The target is an acylphosphatase from the Terrabacteria group: MKRYYGIVSGRVQGVGFRYFCQYNALRLDLTGSVKNLSNGNVEFYIQGDESKILIFLDRIQRGDGRFIQVEDYQIKEMDPVLNEKGFGYY

The starting antibody Fv, numbered sequentially along each chain, is: VH: QVQLVQSGAEVKKPGASVKVSCKAFGYTFTSYKIHWVRQAPGQGLEWVGWINTYNGRTNYAQKFQGRVTMTRDTSISTAYMELSRLRSDDTAVYYCARRLPYVLPSNYFAYWGQGTMVTVSS VL: DIQMTQSPSSVSASVGDRVTIACRASQSLYDFLNWYQQRPGKAPQLLIYATDDLHSGVPSRFSGSGSGTDFTLTINSLQPEDFATYYCQQAVEGTFTFGGGTKLEIK

Here is the predicted structure of the unmutated complex.
Amino acid sequence: MKRYYGIVSGRVQGVGFRYFCQYNALRLDLTGSVKNLSNGNVEFYIQGDESKILIFLDRIQRGDGRFIQVEDYQIKEMDPVLNEKGFGYY
Amino acid sequence: QVQLVQSGAEVKKPGASVKVSCKAFGYTFTSYKIHWVRQAPGQGLEWVGWINTYNGRTNYAQKFQGRVTMTRDTSISTAYMELSRLRSDDTAVYYCARRLPYVLPSNYFAYWGQGTMVTVSS
Amino acid sequence: DIQMTQSPSSVSASVGDRVTIACRASQSLYDFLNWYQQRPGKAPQLLIYATDDLHSGVPSRFSGSGSGTDFTLTINSLQPEDFATYYCQQAVEGTFTFGGGTKLEIK
């Protein structure tokens, strides 16, 4: 069980990126959340099996091949939270 | 064995242009951006910009906007930084740099070229 | 662009001393601040990433702390090889800026 906090930059707001994150997280049985920031970046929390988290990170940084264009992201490991369910977006 | 090997030192006059190369070894060149960082003698580090080696997109620090052009040649795994309308205060060592491998991607420079001294004097 | 301020600009210390270097950002970096060590005539080397994570091979006498806009690099029990210049760096918002540097000199 691992948890990461991340910040994503690029063309990531107004292009369906938060939904794309939710879709991939749920299909990988990961929990967390994603939120637009006022500076145009997107922040996320992702928790679950580390191998699935790495797949999630690979998918979101590739984008959807259409409108989502991730230029950079940064992540930091943090302590897991107990009983987190689902993947929210705000 | 990631290695970044830069072109040799250059001496230029004010108003000229310089083009520094950075050849990458030991990894898939198009998988990582190449960053350029400079350091004037006795001074600190200054980020110049990056190039996305896959698609050629660039991002330049505001200070260099309009004078810097970054390009790459994927067939020889080489990135280039060209700085035009040189001034004496462009005298610096220019480094290329790359981030850590893909295990936990982040924007920190783990691999650096050896540096290219560019001297601008009349 | 995010402004980065390092202090002090230089510090004199002896082997065995504890040294603390500060870095302040004009906007929140969350936890994403990096530290580099540069020895004279060499390229910089990554020391600490994401505030407090040591890069591979970095001795445990180095530590980082902070969050948001205020960050600290601490070196416990200085060794002769630690006399170098140290830089903080941010990479939030797709731009990259370094602090002005702190030169650590032997007393």

All structures and outcomes described here are computational predictions, untested by experiment.

The first variant, heavy-chain p.Lys33His/p.Asn107Ile, ranks worse than the starting design, which remains the reference. Lys33 in CDR-H1 originally hydrogen-bonds to the backbone of target Glu71, while Asn107 in CDR-H3 bonds to target Asp72 and rests against Gln74. The variant cannot be placed reliably on the target. Histidine's shorter reach and isoleucine's lack of a polar group could each contribute.

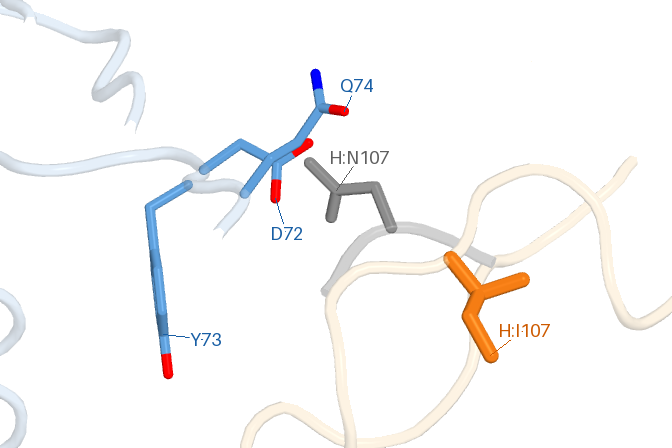
Heavy-chain p.Asn107Ile is shown with the old side chain in gray, the new one in orange, and target Asp72, Tyr73 and Gln74 in blue. Dashes in these pictures mark polar contacts in a single prediction; the description keeps to bonds found in a majority of the models.

Heavy-chain p.Pro101Gly with light-chain p.Glu93Ser is predicted to bind better and becomes the reference. Neither residue at CDR-H3 position 101 holds a steady target contact. In CDR-L3, Ser93 gives up glutamate's hydrogen bond to target Asn39 and only grazes Ser9 and Asn41. The gains lie elsewhere: heavy-chain Val103 and Leu104 now meet Leu57 on the target helix, and the Val103 backbone bonds to target Tyr73. Glycine may free CDR-H3 to settle there, although the substitutions cannot be credited separately.

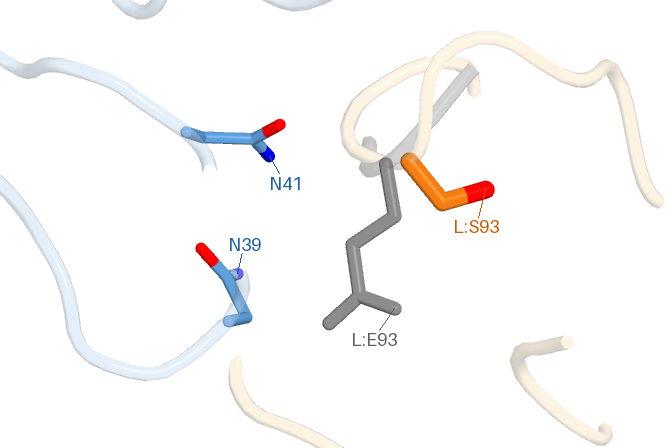
Light-chain p.Glu93Ser is shown with target Asn39 and Asn41.

Combining heavy-chain p.Tyr102Glu/p.Asn107His with light-chain p.Ala91Tyr gives a variant that ranks far worse. In the reference, heavy-chain Tyr102 hydrogen-bonds to target Asp58, Gln61 and Arg62, and heavy-chain Asn107 to target Asp72 and the Tyr73 backbone. The backbone of light-chain Ala91 bonds to target Gln74. No dependable pose emerges, so repulsion between the new glutamate and Asp58, or crowding by the new rings, can only be inferred.

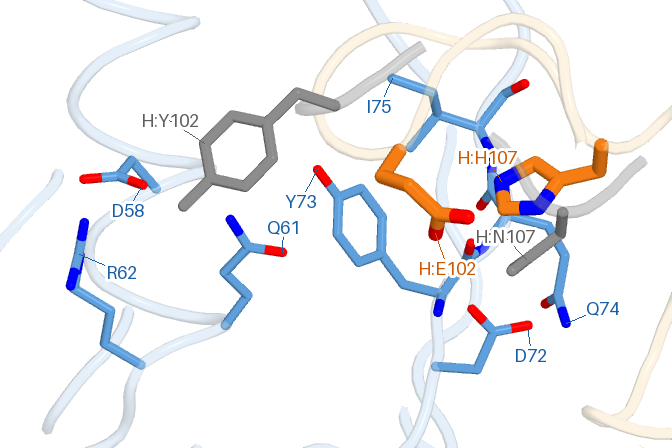
Heavy-chain p.Tyr102Glu/p.Asn107His appears with target Asp58, Gln61, Arg62 and Asp72 through Ile75.

Light-chain p.Phe32Asp/p.Ser93Asp/p.Phe96Trp is predicted to bind far worse. Phe32 in CDR-L1 normally lies across the target's strands, touching Tyr5, Ile7, Gln74, Ile75 and Lys76, whereas Ser93 and Phe96 in CDR-L3 make only glancing contact. The variant's placement is uncertain. A plausible cause is the exchange of a broad aromatic face for a small carboxylate, which is costly to bury against nonpolar groups.

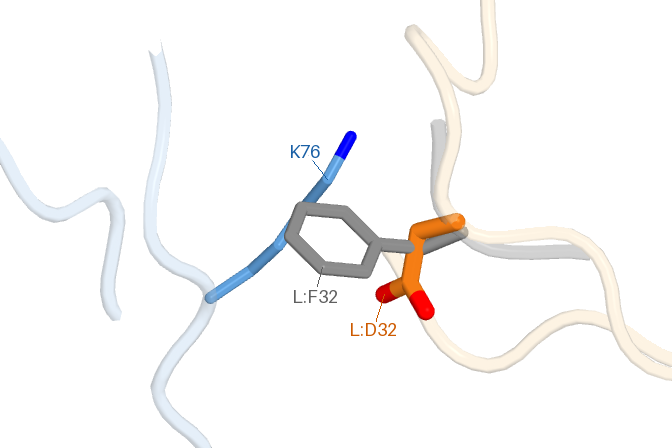
Light-chain p.Phe32Asp is shown with target Lys76, the old binder being laid onto the new pose.

With heavy-chain p.Val103Glu and light-chain p.Tyr30Met, the design ranks far worse. Both original residues cover hydrophobic surface: Val103 sits on target Leu54 and Leu57, and Tyr30 in CDR-L1 on target Ile7 and Leu37. The new complex is too uncertain to interpret, but a charge probably suits the leucine patch poorly, and flexible methionine may be a weak replacement for a flat ring.

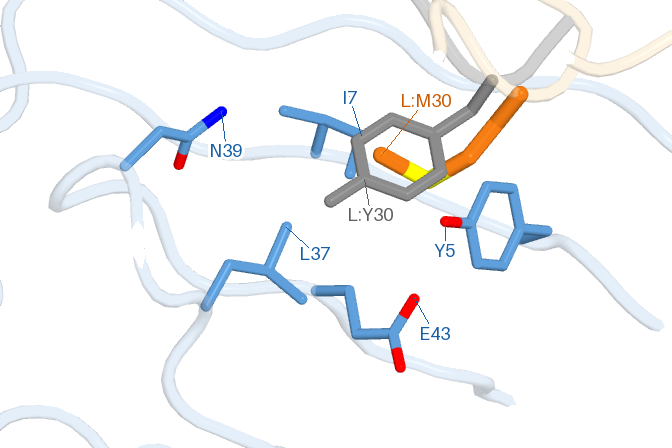
Light-chain p.Tyr30Met is drawn with target Tyr5, Ile7, Leu37, Asn39 and Glu43.

For heavy-chain p.Ser106Leu with light-chain p.Phe32Asn, predicted binding is far worse. Ser106 in the reference CDR-H3 nestles against target Tyr73 and hydrogen-bonds to its backbone, which a leucine side chain cannot do. Asparagine, though neutral, lacks the ring that Phe32 lays over target Tyr5, Ile7 and their neighbours. Either loss might explain why no well-defined binding mode is found.

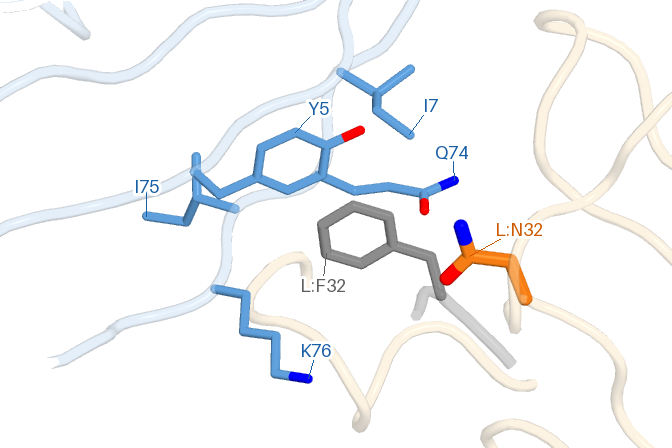
Light-chain p.Phe32Asn appears with target Tyr5, Ile7, Gln74, Ile75 and Lys76.

The variant carrying heavy-chain p.Ser106Arg and light-chain p.Tyr30Gln ranks worse. Arg106 loses serine's hold on target Tyr73 and merely brushes Ile75. Gln30 keeps target Ile7 but trades Leu37 for Tyr5. Although heavy-chain Pro105 now meets Tyr73, heavy-chain Tyr102 loses its backbone bond to that residue, and the adjacent Val103 and Leu104 leave target Leu57. The pattern suggests that CDR-H3 is partly unseated, perhaps by the long arginine.

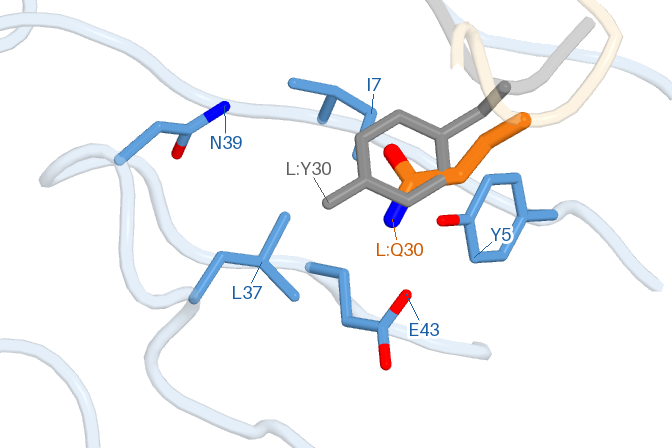
Light-chain p.Tyr30Gln is shown with target Tyr5, Ile7, Leu37, Asn39 and Glu43.

Heavy-chain p.Val103Leu together with light-chain p.Asp31Val/p.Val92Ala ranks better, and all three substitutions pass into the reference. Leu103 keeps target Leu54 and the backbone bond to Tyr73, while touching Asp58 in place of Leu57. Val31 leans on target Lys76 as aspartate did, so that contact apparently needs no charge. Ala92 loses a backbone bond to target Asn41 and only skims it and Ile7. Elsewhere, light-chain Tyr30 gains target Tyr5, and heavy-chain Tyr102 loses its backbone bond to Tyr73. Better nonpolar fit is possible, but these mixed changes identify no single cause.

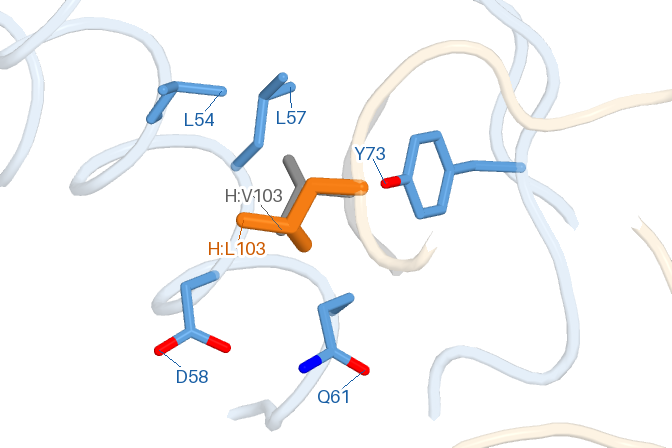
Heavy-chain p.Val103Leu is drawn with target Leu54, Leu57, Asp58, Gln61 and Tyr73.

Pairing heavy-chain p.Phe109Leu with light-chain p.Ser93Glu worsens predicted binding. Position 109 in CDR-H3 has no lasting target contact before or after, and position 93 exchanges faint contact with target Ser9 and Asn41 for equally faint contact with Asn39. The contacts do not explain the result.

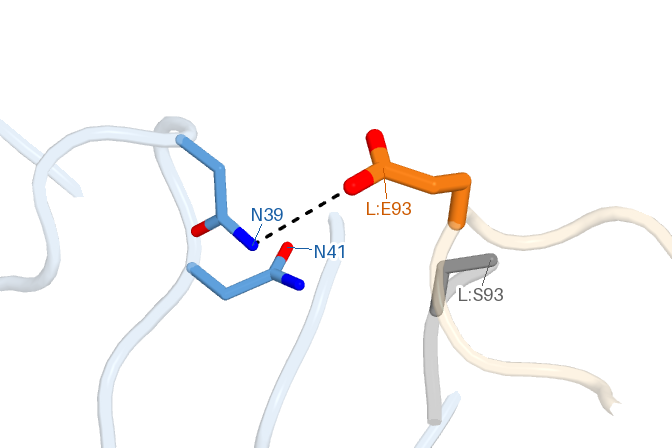
Light-chain p.Ser93Glu is shown with target Asn39 and Asn41.

Heavy-chain p.Leu100Glu with light-chain p.Ser93Glu also ranks worse. Position 100 in CDR-H3 still makes no steady contact, while Glu93 hydrogen-bonds to target Asn39. Heavy-chain Arg99 gains bonds to target Gln74 and the Tyr73 backbone, and heavy-chain Pro105 meets Tyr73. However, heavy-chain Leu104 parts from target Leu57, a hydrophobic loss that may outweigh these additions.

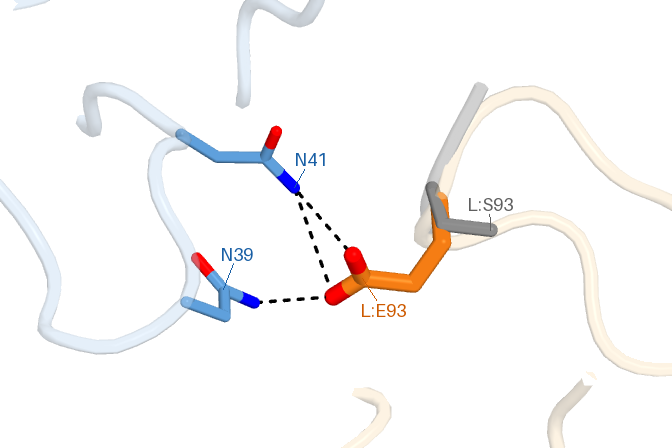
Target Asn39 and Asn41 are drawn with light-chain p.Ser93Glu.

A variant with heavy-chain p.Arg99Met and light-chain p.Ser93His is predicted to bind worse. Met99 loses arginine's marginal contact with target Asp72 and Tyr73, yet His93 hydrogen-bonds to target Asn39 and heavy-chain Leu103 gains target Leu57. These changes offer no clear explanation, although a bond to Asn39 again fails to bring an improvement.

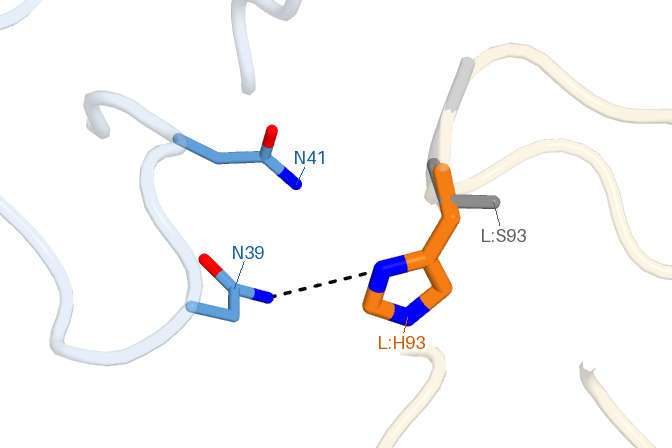
Light-chain p.Ser93His appears with target Asn39 and Asn41.

Light-chain p.Phe32Thr/p.Ala91Leu ranks far worse. Both original residues meet target Gln74, Phe32 as part of its broad footprint and Ala91 through a backbone hydrogen bond. The variant has no trustworthy pose. Threonine probably covers too little of the strands, while leucine may crowd a space that accommodates alanine.

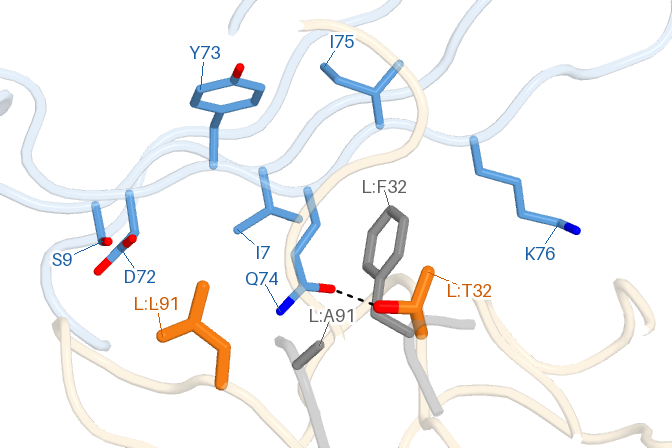
Light-chain p.Phe32Thr/p.Ala91Leu is shown with target Ile7, Ser9 and Asp72 through Lys76.

With light-chain p.Tyr30Glu/p.Ser93Glu, predicted binding is worse. Tyr30 covers target Tyr5, Ile7 and Leu37 in the reference, whereas Glu30 gives up that packing and brings a negative charge close to target Glu43. Glu93 scarcely reaches target Asn41. Lost packing and repulsion at position 30 are likely contributors, though its effect is not isolated.

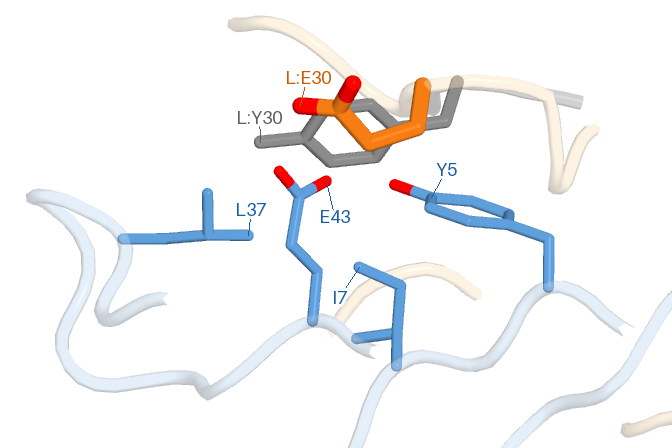
Light-chain p.Tyr30Glu is drawn with target Tyr5, Ile7, Leu37 and Glu43.

Heavy-chain p.Arg99Asp/p.Pro105Tyr is predicted to bind better and is carried forward as the reference. Arginine's faint contact with target Asp72 and Tyr73 disappears, and neither new residue touches the target consistently. Instead, target Gln74 gains hydrogen bonds from heavy-chain Asn107, Tyr108 and the Ser106 backbone, while heavy-chain Lys33, Trp50 and Arg57 lose their previous interactions with target Glu71. The pair seems to act indirectly, perhaps by reshaping CDR-H3 around Gln74.

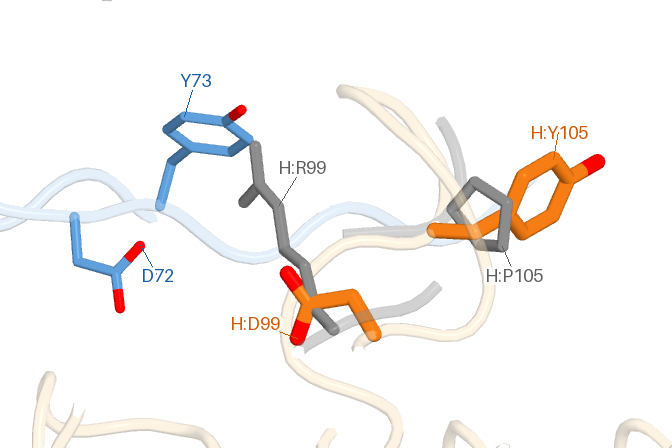
Heavy-chain p.Arg99Asp/p.Pro105Tyr appears with target Asp72 and Tyr73.

Adding heavy-chain p.Thr53Ala/p.Asn55Ser and light-chain p.Ser93Glu yields a variant that ranks far worse. The two CDR-H2 positions lack steady contacts in either design, and position 93 goes from no steady contact to grazing target Asn39. Within CDR-H3, the Tyr102 and Leu103 backbones gain bonds to target Tyr73, and Leu104 meets target Ile75. However, heavy-chain Ser106 and Asn107 lose their bonds to target Gln74, and Asn107 also releases the Tyr73 backbone. Disruption of this network may account for the decline, but which substitution triggers it is unclear.

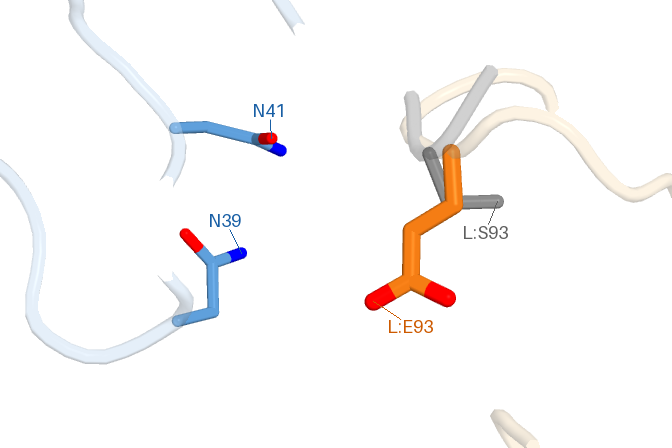
Light-chain p.Ser93Glu appears with target Asn39 and Asn41.

The best design overall carries heavy-chain p.Arg99Asp/p.Pro101Gly/p.Val103Leu/p.Pro105Tyr and light-chain p.Asp31Val/p.Val92Ala/p.Glu93Ser. It ranks far better than the starting design, and its interface is predicted with confidence. Its sequence is: VH: QVQLVQSGAEVKKPGASVKVSCKAFGYTFTSYKIHWVRQAPGQGLEWVGWINTYNGRTNYAQKFQGRVTMTRDTSISTAYMELSRLRSDDTAVYYCARDLGYLLYSNYFAYWGQGTMVTVSS VL: DIQMTQSPSSVSASVGDRVTIACRASQSLYVFLNWYQQRPGKAPQLLIYATDDLHSGVPSRFSGSGSGTDFTLTINSLQPEDFATYYCQQAASGTFTFGGGTKLEIK

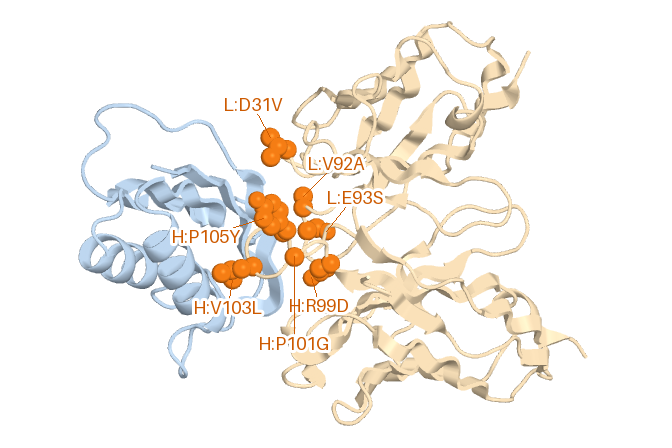
The whole final complex shows the target in pale blue and the binder in pale orange, with side chains that differ from the start as orange spheres.

The predictions favor a binder that covers two hydrophobic patches and hydrogen-bonds along the target strand from Glu71 to Lys76. The patch formed by target Tyr5, Ile7 and Leu37 suits aromatic rings at light-chain positions 30 and 32. The helical patch at target Leu54 and Leu57 suits aliphatic side chains at heavy-chain positions 103 and 104, with the neighbouring Tyr102 bonding to target Asp58.

Along the strand, the favored arrangement places small, polar heavy-chain Ser106 and Asn107, together with Tyr108, around target Gln74, with a compact light-chain Ala91 alongside. Heavy-chain Lys33 forms a salt bridge and Trp50 a hydrogen bond with target Asp72, while heavy-chain Arg57 bonds to the Glu71 backbone. At the other end, target Lys76 pairs with light-chain Asp52 and Asp53 and rests against light-chain Val31 and Ala50.

CDR-H3 positions without steady contacts also deserve attention, since both variants that replace a proline there rank better. The predictions disfavor variants that remove the light-chain rings at 30 or 32, enlarge heavy-chain 106 or 107 or light-chain 91, or put acidic side chains near target Glu43, Asp58 or the helical leucines. They also favor serine at light-chain 93 over longer residues reaching toward target Asn39. Because every variant combines substitutions, each of these positional preferences remains an inference.